# Walking through the design of a nanobody against cyanobacterial PII

The target is the nitrogen regulatory protein PII from Cyanophyceae, a signalling protein that helps coordinate nitrogen and carbon metabolism.

Target sequence: MLQPVKKVEIIVSYLEVPAVLKILKKNSIRGYTVINNVSGSGEHGYSGDDLITNSYIMIICTDLEMAEKLSNAMQPLLKKLGGIFIITDAQWIAH

The binder is a nanobody (VHH) that starts as: QVQLQESGGGLEQPGGSLRLSCATSGVSNNIARIGWYRQAPGKQRELVATFLGLFYKDYADFVEGRFTISRDNAKNTVYLQMNGLRPEDTAVYYCHAEVLRARTGETDNYWGQGTQVTVSS

Co-folded model of the target and the binder:
Amino acid sequence: MLQPVKKVEIIVSYLEVPAVLKILKKNSIRGYTVINNVSGSGEHGYSGDDLITNSYIMIICTDLEMAEKLSNAMQPLLKKLGGIFIITDAQWIAH
Amino acid sequence: QVQLQESGGGLEQPGGSLRLSCATSGVSNNIARIGWYRQAPGKQRELVATFLGLFYKDYADFVEGRFTISRDNAKNTVYLQMNGLRPEDTAVYYCHAEVLRARTGETDNYWGQGTQVTVSS
């Protein structure tokens, strides 16, 4: 059975992953996926081709309220760092 | 070579204040964590406050808003402002850094020699 969810995607420098994971824990978010060694480019000069690479973090939120709570918690950090925080509508296999 | 040097410890009265400093050398823009631990006689070393990455500040629950971590990157120095001191804050305070060695997440841990903080009633 497919169930609607919100997919949250975060890209930050590898050094900032511990801060993100702490924010997830403080907001009772247990499930996430981290992919390290990610490269890219953006308007803020964001790149993964330096000695310090970027990381991609994906979180599935059961509803918009959860995704918005995480967005609010992340916003102060993202304002200082730059980086990406995206919320997308998705469906997942409920089990 | 990474080196950490603490200063600013001393004797204070309950309710008083101290500011600890940790000067760092031999480090570039590859610090994953930097902050403060403490160890009282007969107890295990415990986290007080740390930076995670450049900006996020993480505090132990016992701090209860009394201490503030800050940093001056131009001076390569991390500070711990300690207000509302209590006798149970008596400990040796250590600067700690986790420094990234490789882009795949390996880090090395470095410790200062410690600075004594004593709070007597």

The site on the target is mostly helical. One stretch presents Tyr14, Leu15, Pro18, Ala19 and Ile23 alongside the charged Glu16, Lys22 and Lys26. Another supplies Leu77, Lys80 and Leu81, while loops add Tyr46, Leu51 and Ile52. Numbering is sequential along each chain and follows no antibody scheme.

Of the nanobody's three binding loops, CDR2 makes most of the starting contacts, through Leu52, Leu54, Phe55, Tyr56 and Asp58. CDR3 adds Leu100 and Gly105. Each candidate is built on and compared with the current lead, initially the starting design. All structures and outcomes here come from computation, not experiment.

## Candidate 1: p.Asn30Gly

The CDR1 substitution p.Asn30Gly greatly reduces predicted binding. Binder Asn30 only grazes target Leu15 and Ile52, yet with glycine the nanobody cannot be placed reliably. Such light contacts do not explain so large a loss, and the starting design stays.

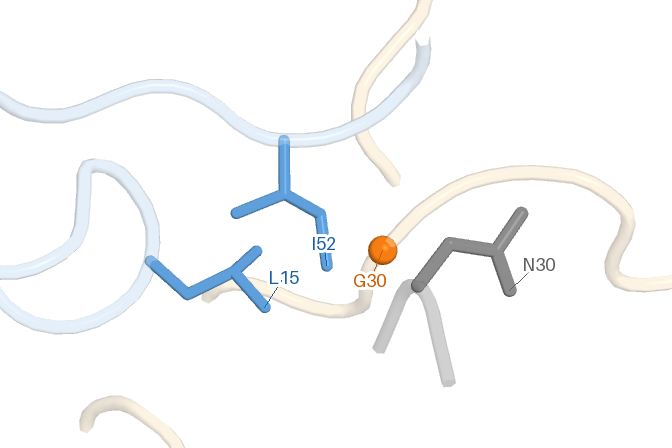
Binder p.Asn30Gly near target Leu15 and Ile52, with the old side chain in gray, the new residue in orange and the target's residues in blue. The close-ups each come from a single predicted structure, whose polar contacts are dashed; the discussion ignores those that don't recur across predictions.

## Candidate 2: p.Asn29Arg

With p.Asn29Arg, also in CDR1, the modelled interaction gets weaker. Binder Asn29 likewise sits at the edge of target Leu15 and Ile52. The longer, positively charged arginine yields no dependable complex, so the cause remains unclear and the candidate is set aside.

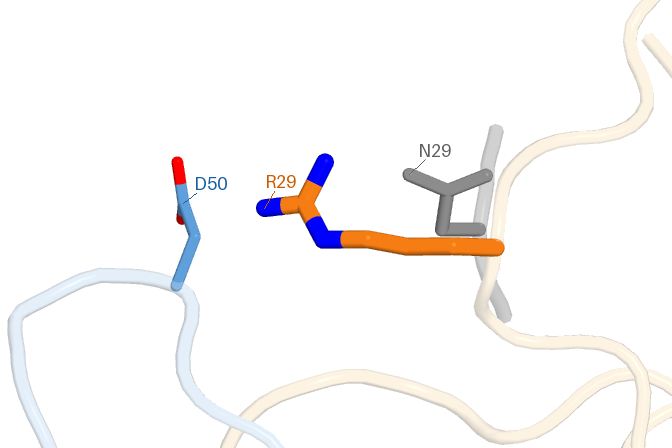
Binder p.Asn29Arg, shown with target Asp50.

## Candidate 3: p.Leu54Gly and p.Arg103Pro

Combining p.Leu54Gly in CDR2 with p.Arg103Pro in CDR3 is far inferior by the score. In the current lead, binder Leu54 makes a backbone hydrogen bond to target Glu16, and binder Arg103 brushes target Asn37, Leu51 and Thr53. The candidate's placement is uncertain. Glycine loosens a backbone and proline restricts it, so either could disturb its loop. Neither is kept.

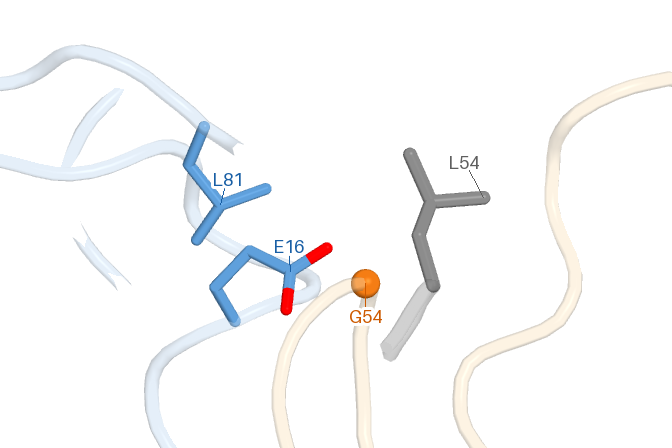
Binder p.Leu54Gly overlaid on the earlier design's pose, with target Glu16 and Leu81.

## Candidate 4: p.Asn30His and p.Asp58Tyr

Together, p.Asn30His in CDR1 and p.Asp58Tyr in CDR2 are expected to reduce affinity sharply. Binder Asn30 is peripheral, but binder Asp58 rests against target Lys22 and forms a salt bridge, a pairing of opposite charges, with it. Neutral tyrosine cannot do the latter. That is a plausible cost, although the new contacts are uncertain and the two effects cannot be separated. Both substitutions are dropped.

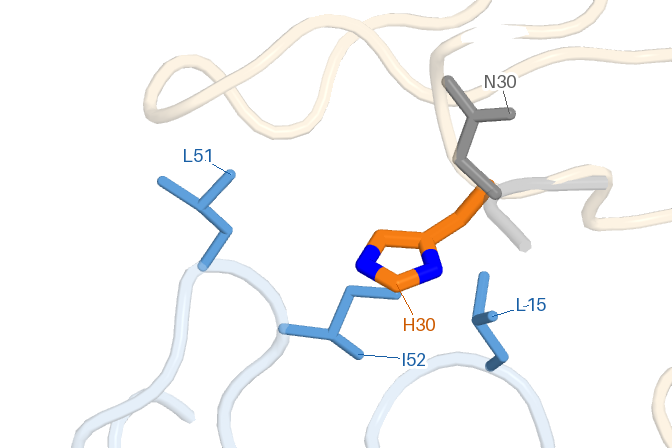
Binder p.Asn30His overlaid on the earlier design's pose, with target Leu15, Leu51 and Ile52.

## Candidate 5: p.Asn29Arg and p.Leu54Arg

When p.Asn29Arg in CDR1 is paired with p.Leu54Arg in CDR2, predicted binding is improved. Binder Arg54 keeps the backbone hydrogen bond to target Glu16 and adds a salt bridge to it. Binder Arg29, like the asparagine, only skims target Leu15 and Ile52. Because this candidate differs from candidate 2 only at position 54, the gain points to Arg54, probably through charge pairing. Both substitutions enter the current lead.

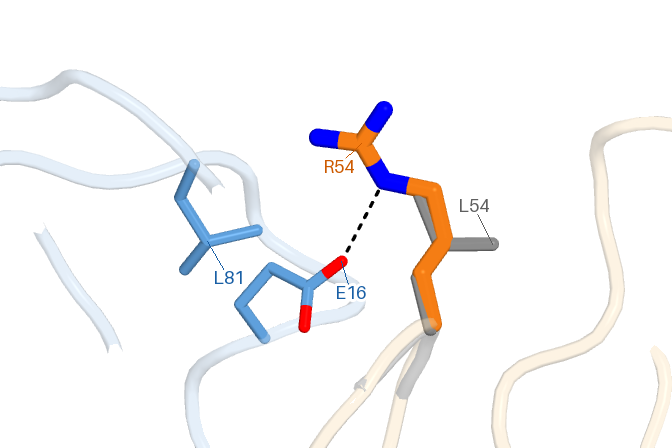
Binder p.Leu54Arg with target Glu16 and Leu81.

## Candidate 6: p.Asp58Gly and p.Arg103Lys

Introducing p.Asp58Gly in CDR2 and p.Arg103Lys in CDR3 makes the modelled interaction much weaker. In the current lead, binder Asp58 pairs with target Lys22, and binder Arg103 hydrogen-bonds to target Asn37. Glycine removes the acid, while lysine retains arginine's charge but not its bonding geometry. Either could matter, and no trustworthy complex emerges to distinguish them. The current lead stands.

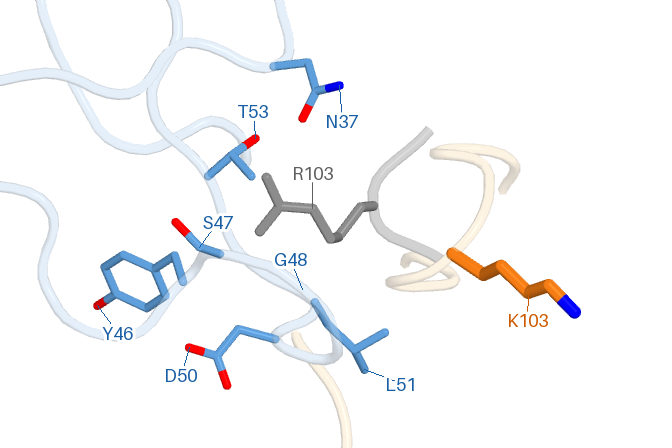
Binder p.Arg103Lys overlaid on the earlier design's pose, with target residues including Asn37, Asp50, Leu51 and Thr53.

## Candidate 7: p.Leu100Phe

The CDR3 substitution p.Leu100Phe is inferior by the score and is not adopted. Binder Leu100 lies against target Tyr14, Leu15 and Leu51, and the bulkier phenylalanine exchanges Leu51 for Pro18. Elsewhere, binder Asn30 gains a hydrogen bond to target Tyr14, and binder Arg103 gains packing with that tyrosine and a hydrogen bond to the target Leu51 backbone. These additions leave the decline unexplained: more contacts need not mean a better design.

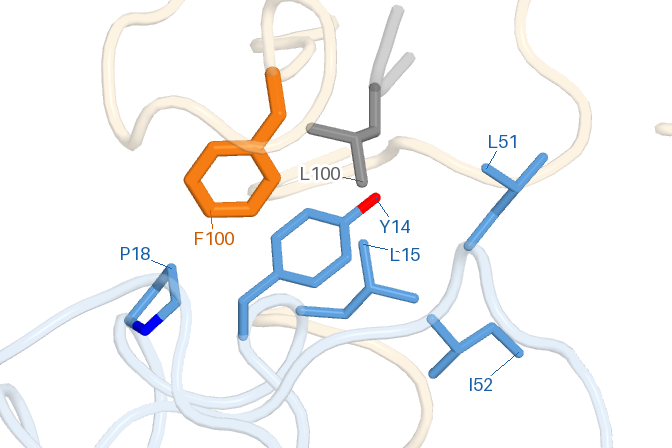
Binder p.Leu100Phe among target Tyr14, Leu15, Pro18, Leu51 and Ile52.

## Candidate 8: p.Asn30Gly and p.Leu100Phe

With p.Asn30Gly in CDR1 and p.Leu100Phe in CDR3, predicted binding is reduced. Binder Gly30 retains only a faint contact with target Leu15, and binder Phe100 again reaches target Tyr14, Leu15 and Pro18. The nanobody shifts: its Arg29 backbone and Arg103 engage target Tyr14, and its Asp58 gains a salt bridge to target Lys26. The loss is milder than in candidate 1, suggesting that the cost of Gly30 depends on its surroundings. The pair is discarded.

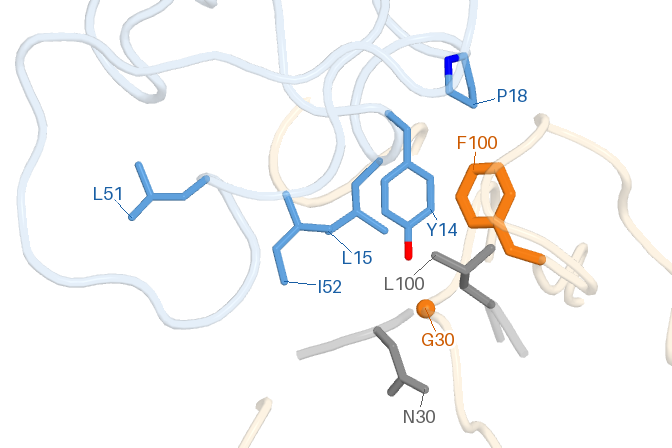
Binder p.Leu100Phe and p.Asn30Gly with target Tyr14, Leu15, Pro18, Leu51 and Ile52.

## Candidate 9: p.Ala32Leu and p.Thr107Asn

The pairing of p.Ala32Leu in CDR1 with p.Thr107Asn in CDR3 is expected to enhance affinity. Binder Ala32 hardly reaches target Leu15, whereas leucine settles against Tyr14, Leu15 and Pro18. Binder position 107 goes from no stable contact to a light touch on target Tyr14, and binder Ala102 now meets target Leu51. Better coverage of a hydrophobic patch is a likely explanation, though neither substitution is tested alone. Both are carried forward.

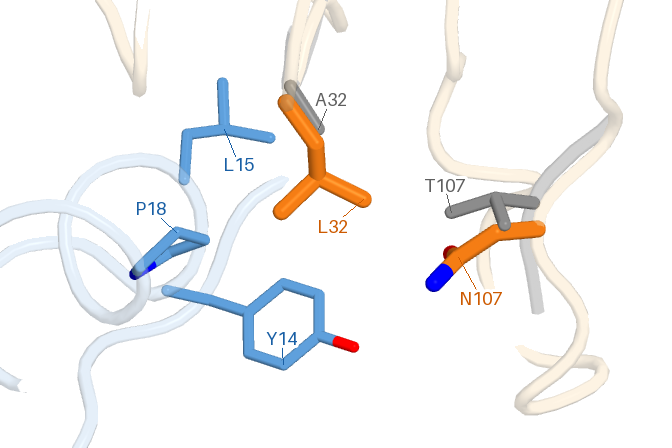
Binder p.Ala32Leu and p.Thr107Asn with target Tyr14, Leu15 and Pro18.

## Candidate 10: p.Leu32Val and p.Phe55Tyr

After p.Leu32Val in CDR1 and p.Phe55Tyr in CDR2, predicted binding is essentially unchanged. The shorter valine keeps target Pro18 but loses Tyr14 and Leu15. Binder Tyr55 lies against target Lys80 and Leu81, just as phenylalanine does. Leucine's full reach may therefore be dispensable, unless the two effects offset each other. The current lead is retained.

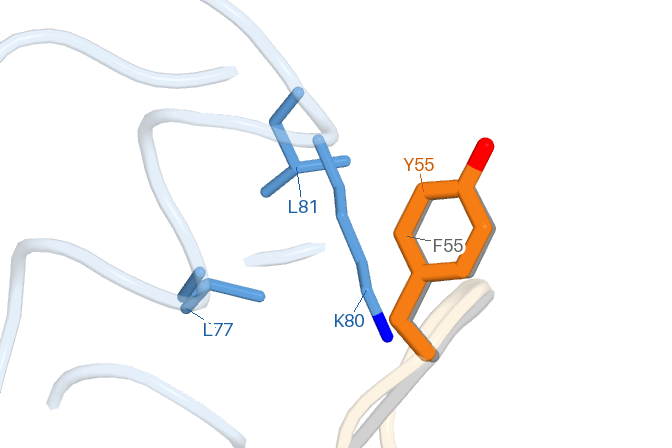
Binder p.Phe55Tyr beside target Leu77, Lys80 and Leu81.

## Candidate 11: p.Tyr56Glu

In CDR2, p.Tyr56Glu weakens the modelled interaction. Binder Tyr56 covers target Ala19, Lys22 and Ile23. Glutamate loses Ile23 but forms a salt bridge with target Lys22, which also gains a hydrogen bond from the binder Lys57 backbone. However, binder Asp58 loses its own bridge to that lysine. The candidate seems to trade one charge pair for another while giving up aromatic packing, so Tyr56 stays.

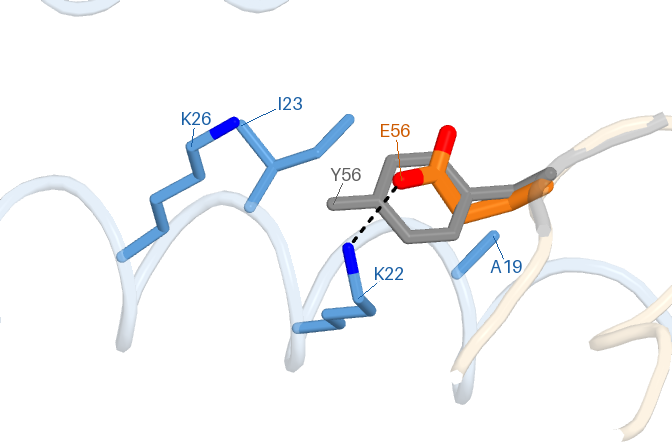
Binder p.Tyr56Glu with target Ala19, Lys22, Ile23 and Lys26.

## Candidate 12: p.Arg54Tyr and p.Asn107Ser

The candidate carrying p.Arg54Tyr in CDR2 and p.Asn107Ser in CDR3 is far inferior by the score. Its position on the target is unresolved. Tyrosine cannot reproduce the salt bridge from binder Arg54 to target Glu16, which seems a likelier cause than altering binder Asn107's slight contact with target Tyr14. The pairing leaves this unproven, and neither is kept.

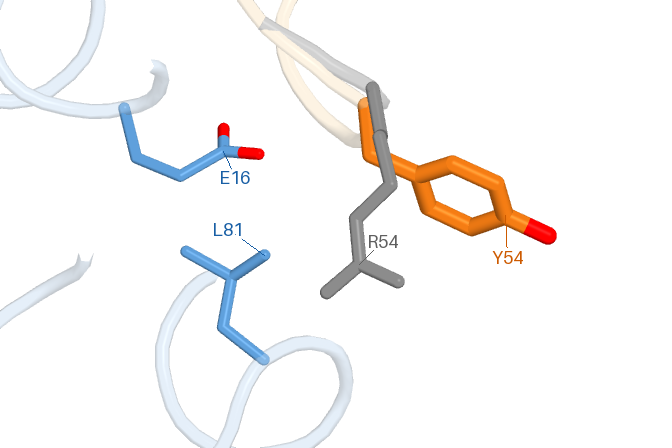
Binder p.Arg54Tyr overlaid on the earlier design's pose, with target Glu16 and Leu81.

## Candidate 13: p.Arg54His

On its own, p.Arg54His in CDR2 greatly reduces predicted binding. Histidine keeps the backbone hydrogen bond to target Glu16, adds another hydrogen bond to it, and nestles against target Leu15 and Glu16. The salt bridge disappears, however, as does the contact between binder Ala102 and target Leu51. A shorter, mostly neutral side chain appears to be a poor replacement beside this acid, and Arg54 remains.

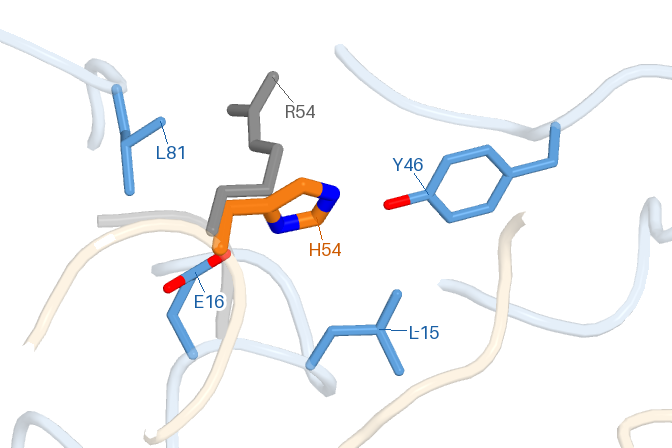
Binder p.Arg54His with target Leu15, Glu16, Tyr46 and Leu81.

## Candidate 14: p.Leu52Asn and p.Tyr56Glu

Making both p.Leu52Asn and p.Tyr56Glu in CDR2 is expected to reduce affinity severely. In the current lead, binder Leu52 covers target Pro18, Ala19 and Lys22, sharing the last two with binder Tyr56. The candidate has no reliable placement and is rejected. Since p.Tyr56Glu alone costs less, polar Asn52 probably adds to the damage by removing hydrophobic packing on this helix.

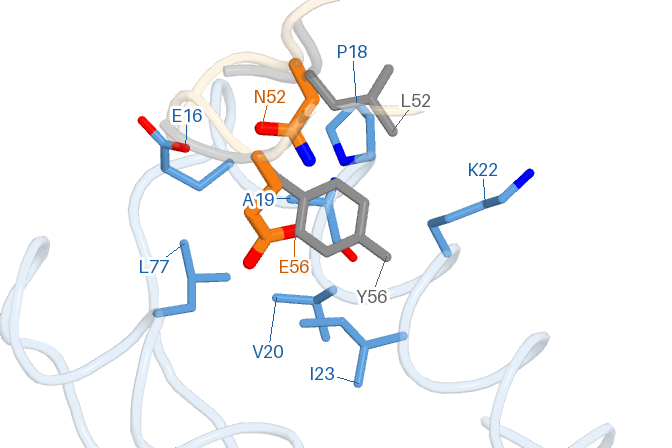
Binder p.Tyr56Glu and p.Leu52Asn overlaid on the earlier design's pose, with target residues including Pro18, Ala19, Lys22 and Ile23.

## Candidate 15: p.Leu100Phe

Applied to the current lead, p.Leu100Phe in CDR3 strengthens the modelled interaction and is carried forward. Here binder Leu100 contacts target Tyr14 and Leu15, while phenylalanine contacts target Tyr14 and Ile52. In candidates 7 and 8, the ring lies against target Leu15 and Pro18, a surface that binder Leu32 now covers. The ring may therefore be steered toward a more useful spot, although Asn107 also distinguishes this binder from those.

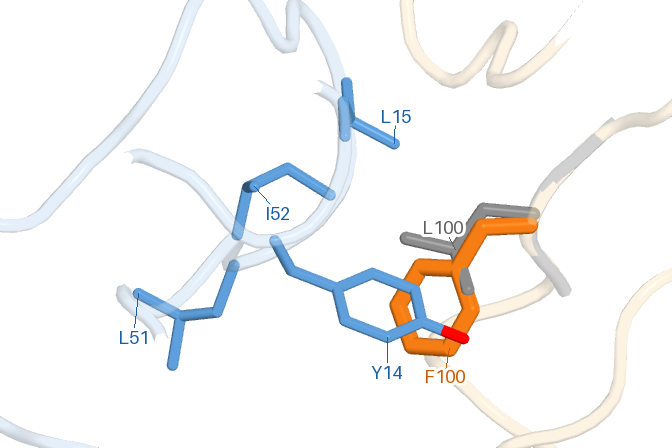
Binder p.Leu100Phe with target Tyr14, Leu15, Leu51 and Ile52.

## Candidate 16: p.Phe55Tyr and p.Glu106Lys

Adding p.Phe55Tyr in CDR2 and p.Glu106Lys in CDR3 leaves predicted binding about the same. Either ring at binder position 55 rests on target Lys80 and Leu81. Binder position 106 has no lasting target contact with either charge, which may be why the reversal is tolerated. Neither substitution is taken up.

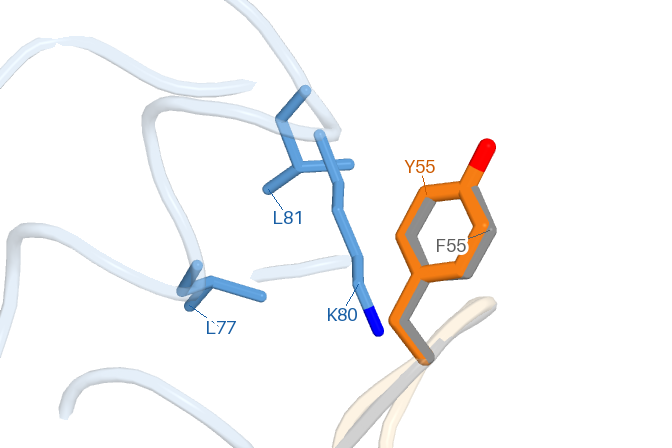
Binder p.Phe55Tyr with target Leu77, Lys80 and Leu81.

## Candidate 17: p.Gly53Ser

With p.Gly53Ser in CDR2, the modelled interaction gets much weaker. Binder Gly53 makes only glancing contact with target Leu15 and Glu16, and the serine version cannot be positioned with confidence. The loop may need glycine's small size or unusual backbone angles, but the contacts do not establish this. Glycine is retained.

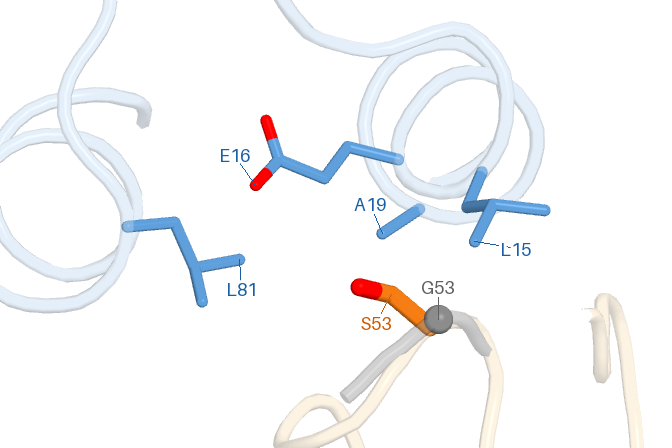
Binder p.Gly53Ser with target Leu15, Glu16, Ala19 and Leu81.

## The final design

Candidate 15 is the best overall, carrying p.Asn29Arg, p.Ala32Leu, p.Leu54Arg, p.Leu100Phe and p.Thr107Asn. Its predicted binding is greatly improved over the start, and its interface is modelled with confidence.

Final sequence: QVQLQESGGGLEQPGGSLRLSCATSGVSRNILRIGWYRQAPGKQRELVATFLGRFYKDYADFVEGRFTISRDNAKNTVYLQMNGLRPEDTAVYYCHAEVFRARTGENDNYWGQGTQVTVSS

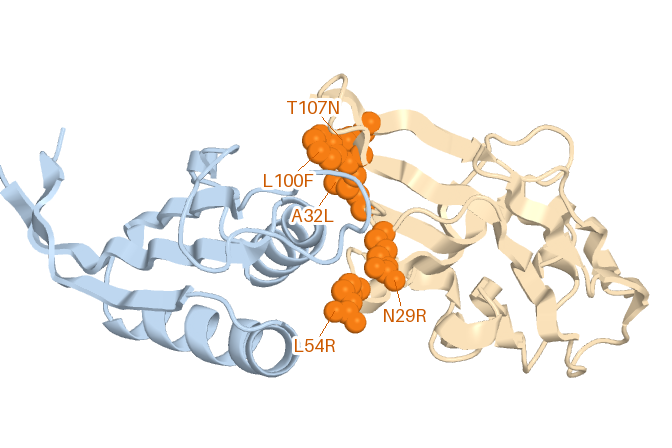
The whole final complex, with the target in pale blue, the binder in pale orange and the side chains that differ from the start as orange spheres.

## What this target wants from a binder

The predictions favor a CDR2 that lays hydrophobic side chains along the target's helices. Binder Leu52 covers target Pro18, Ala19 and Lys22, while binder Tyr56 covers target Ala19, Lys22 and Ile23 and hydrogen-bonds to Lys26. At binder position 55, either phenylalanine or tyrosine appears to suit target Lys80 and Leu81.

Around that packing, they favor complementary charges: binder Asp58 opposite target Lys22, and binder Arg54 near target Glu16. In the final model, Arg54 keeps its backbone hydrogen bond to Glu16 but packs against and hydrogen-bonds to target Tyr46 in place of the earlier salt bridge. Its reach may therefore matter as well as its charge.

Around target Tyr14, the favored combination is binder Leu32, Phe100 and Asn107. Leucine extends to target Leu15 and Pro18, phenylalanine extends to target Ile52, and asparagine hydrogen-bonds to the tyrosine. Valine may also serve at position 32, while Phe100 helps only in the background containing Leu32 and Asn107.

The predictions argue against replacing binder Leu52 with a polar residue, Tyr56 with an acid, Arg54 with a neutral ring or Gly53 with even a small side chain. Candidates altering binder Asn30, Asp58 or Arg103 also fare poorly, though the last two are changed only alongside other substitutions.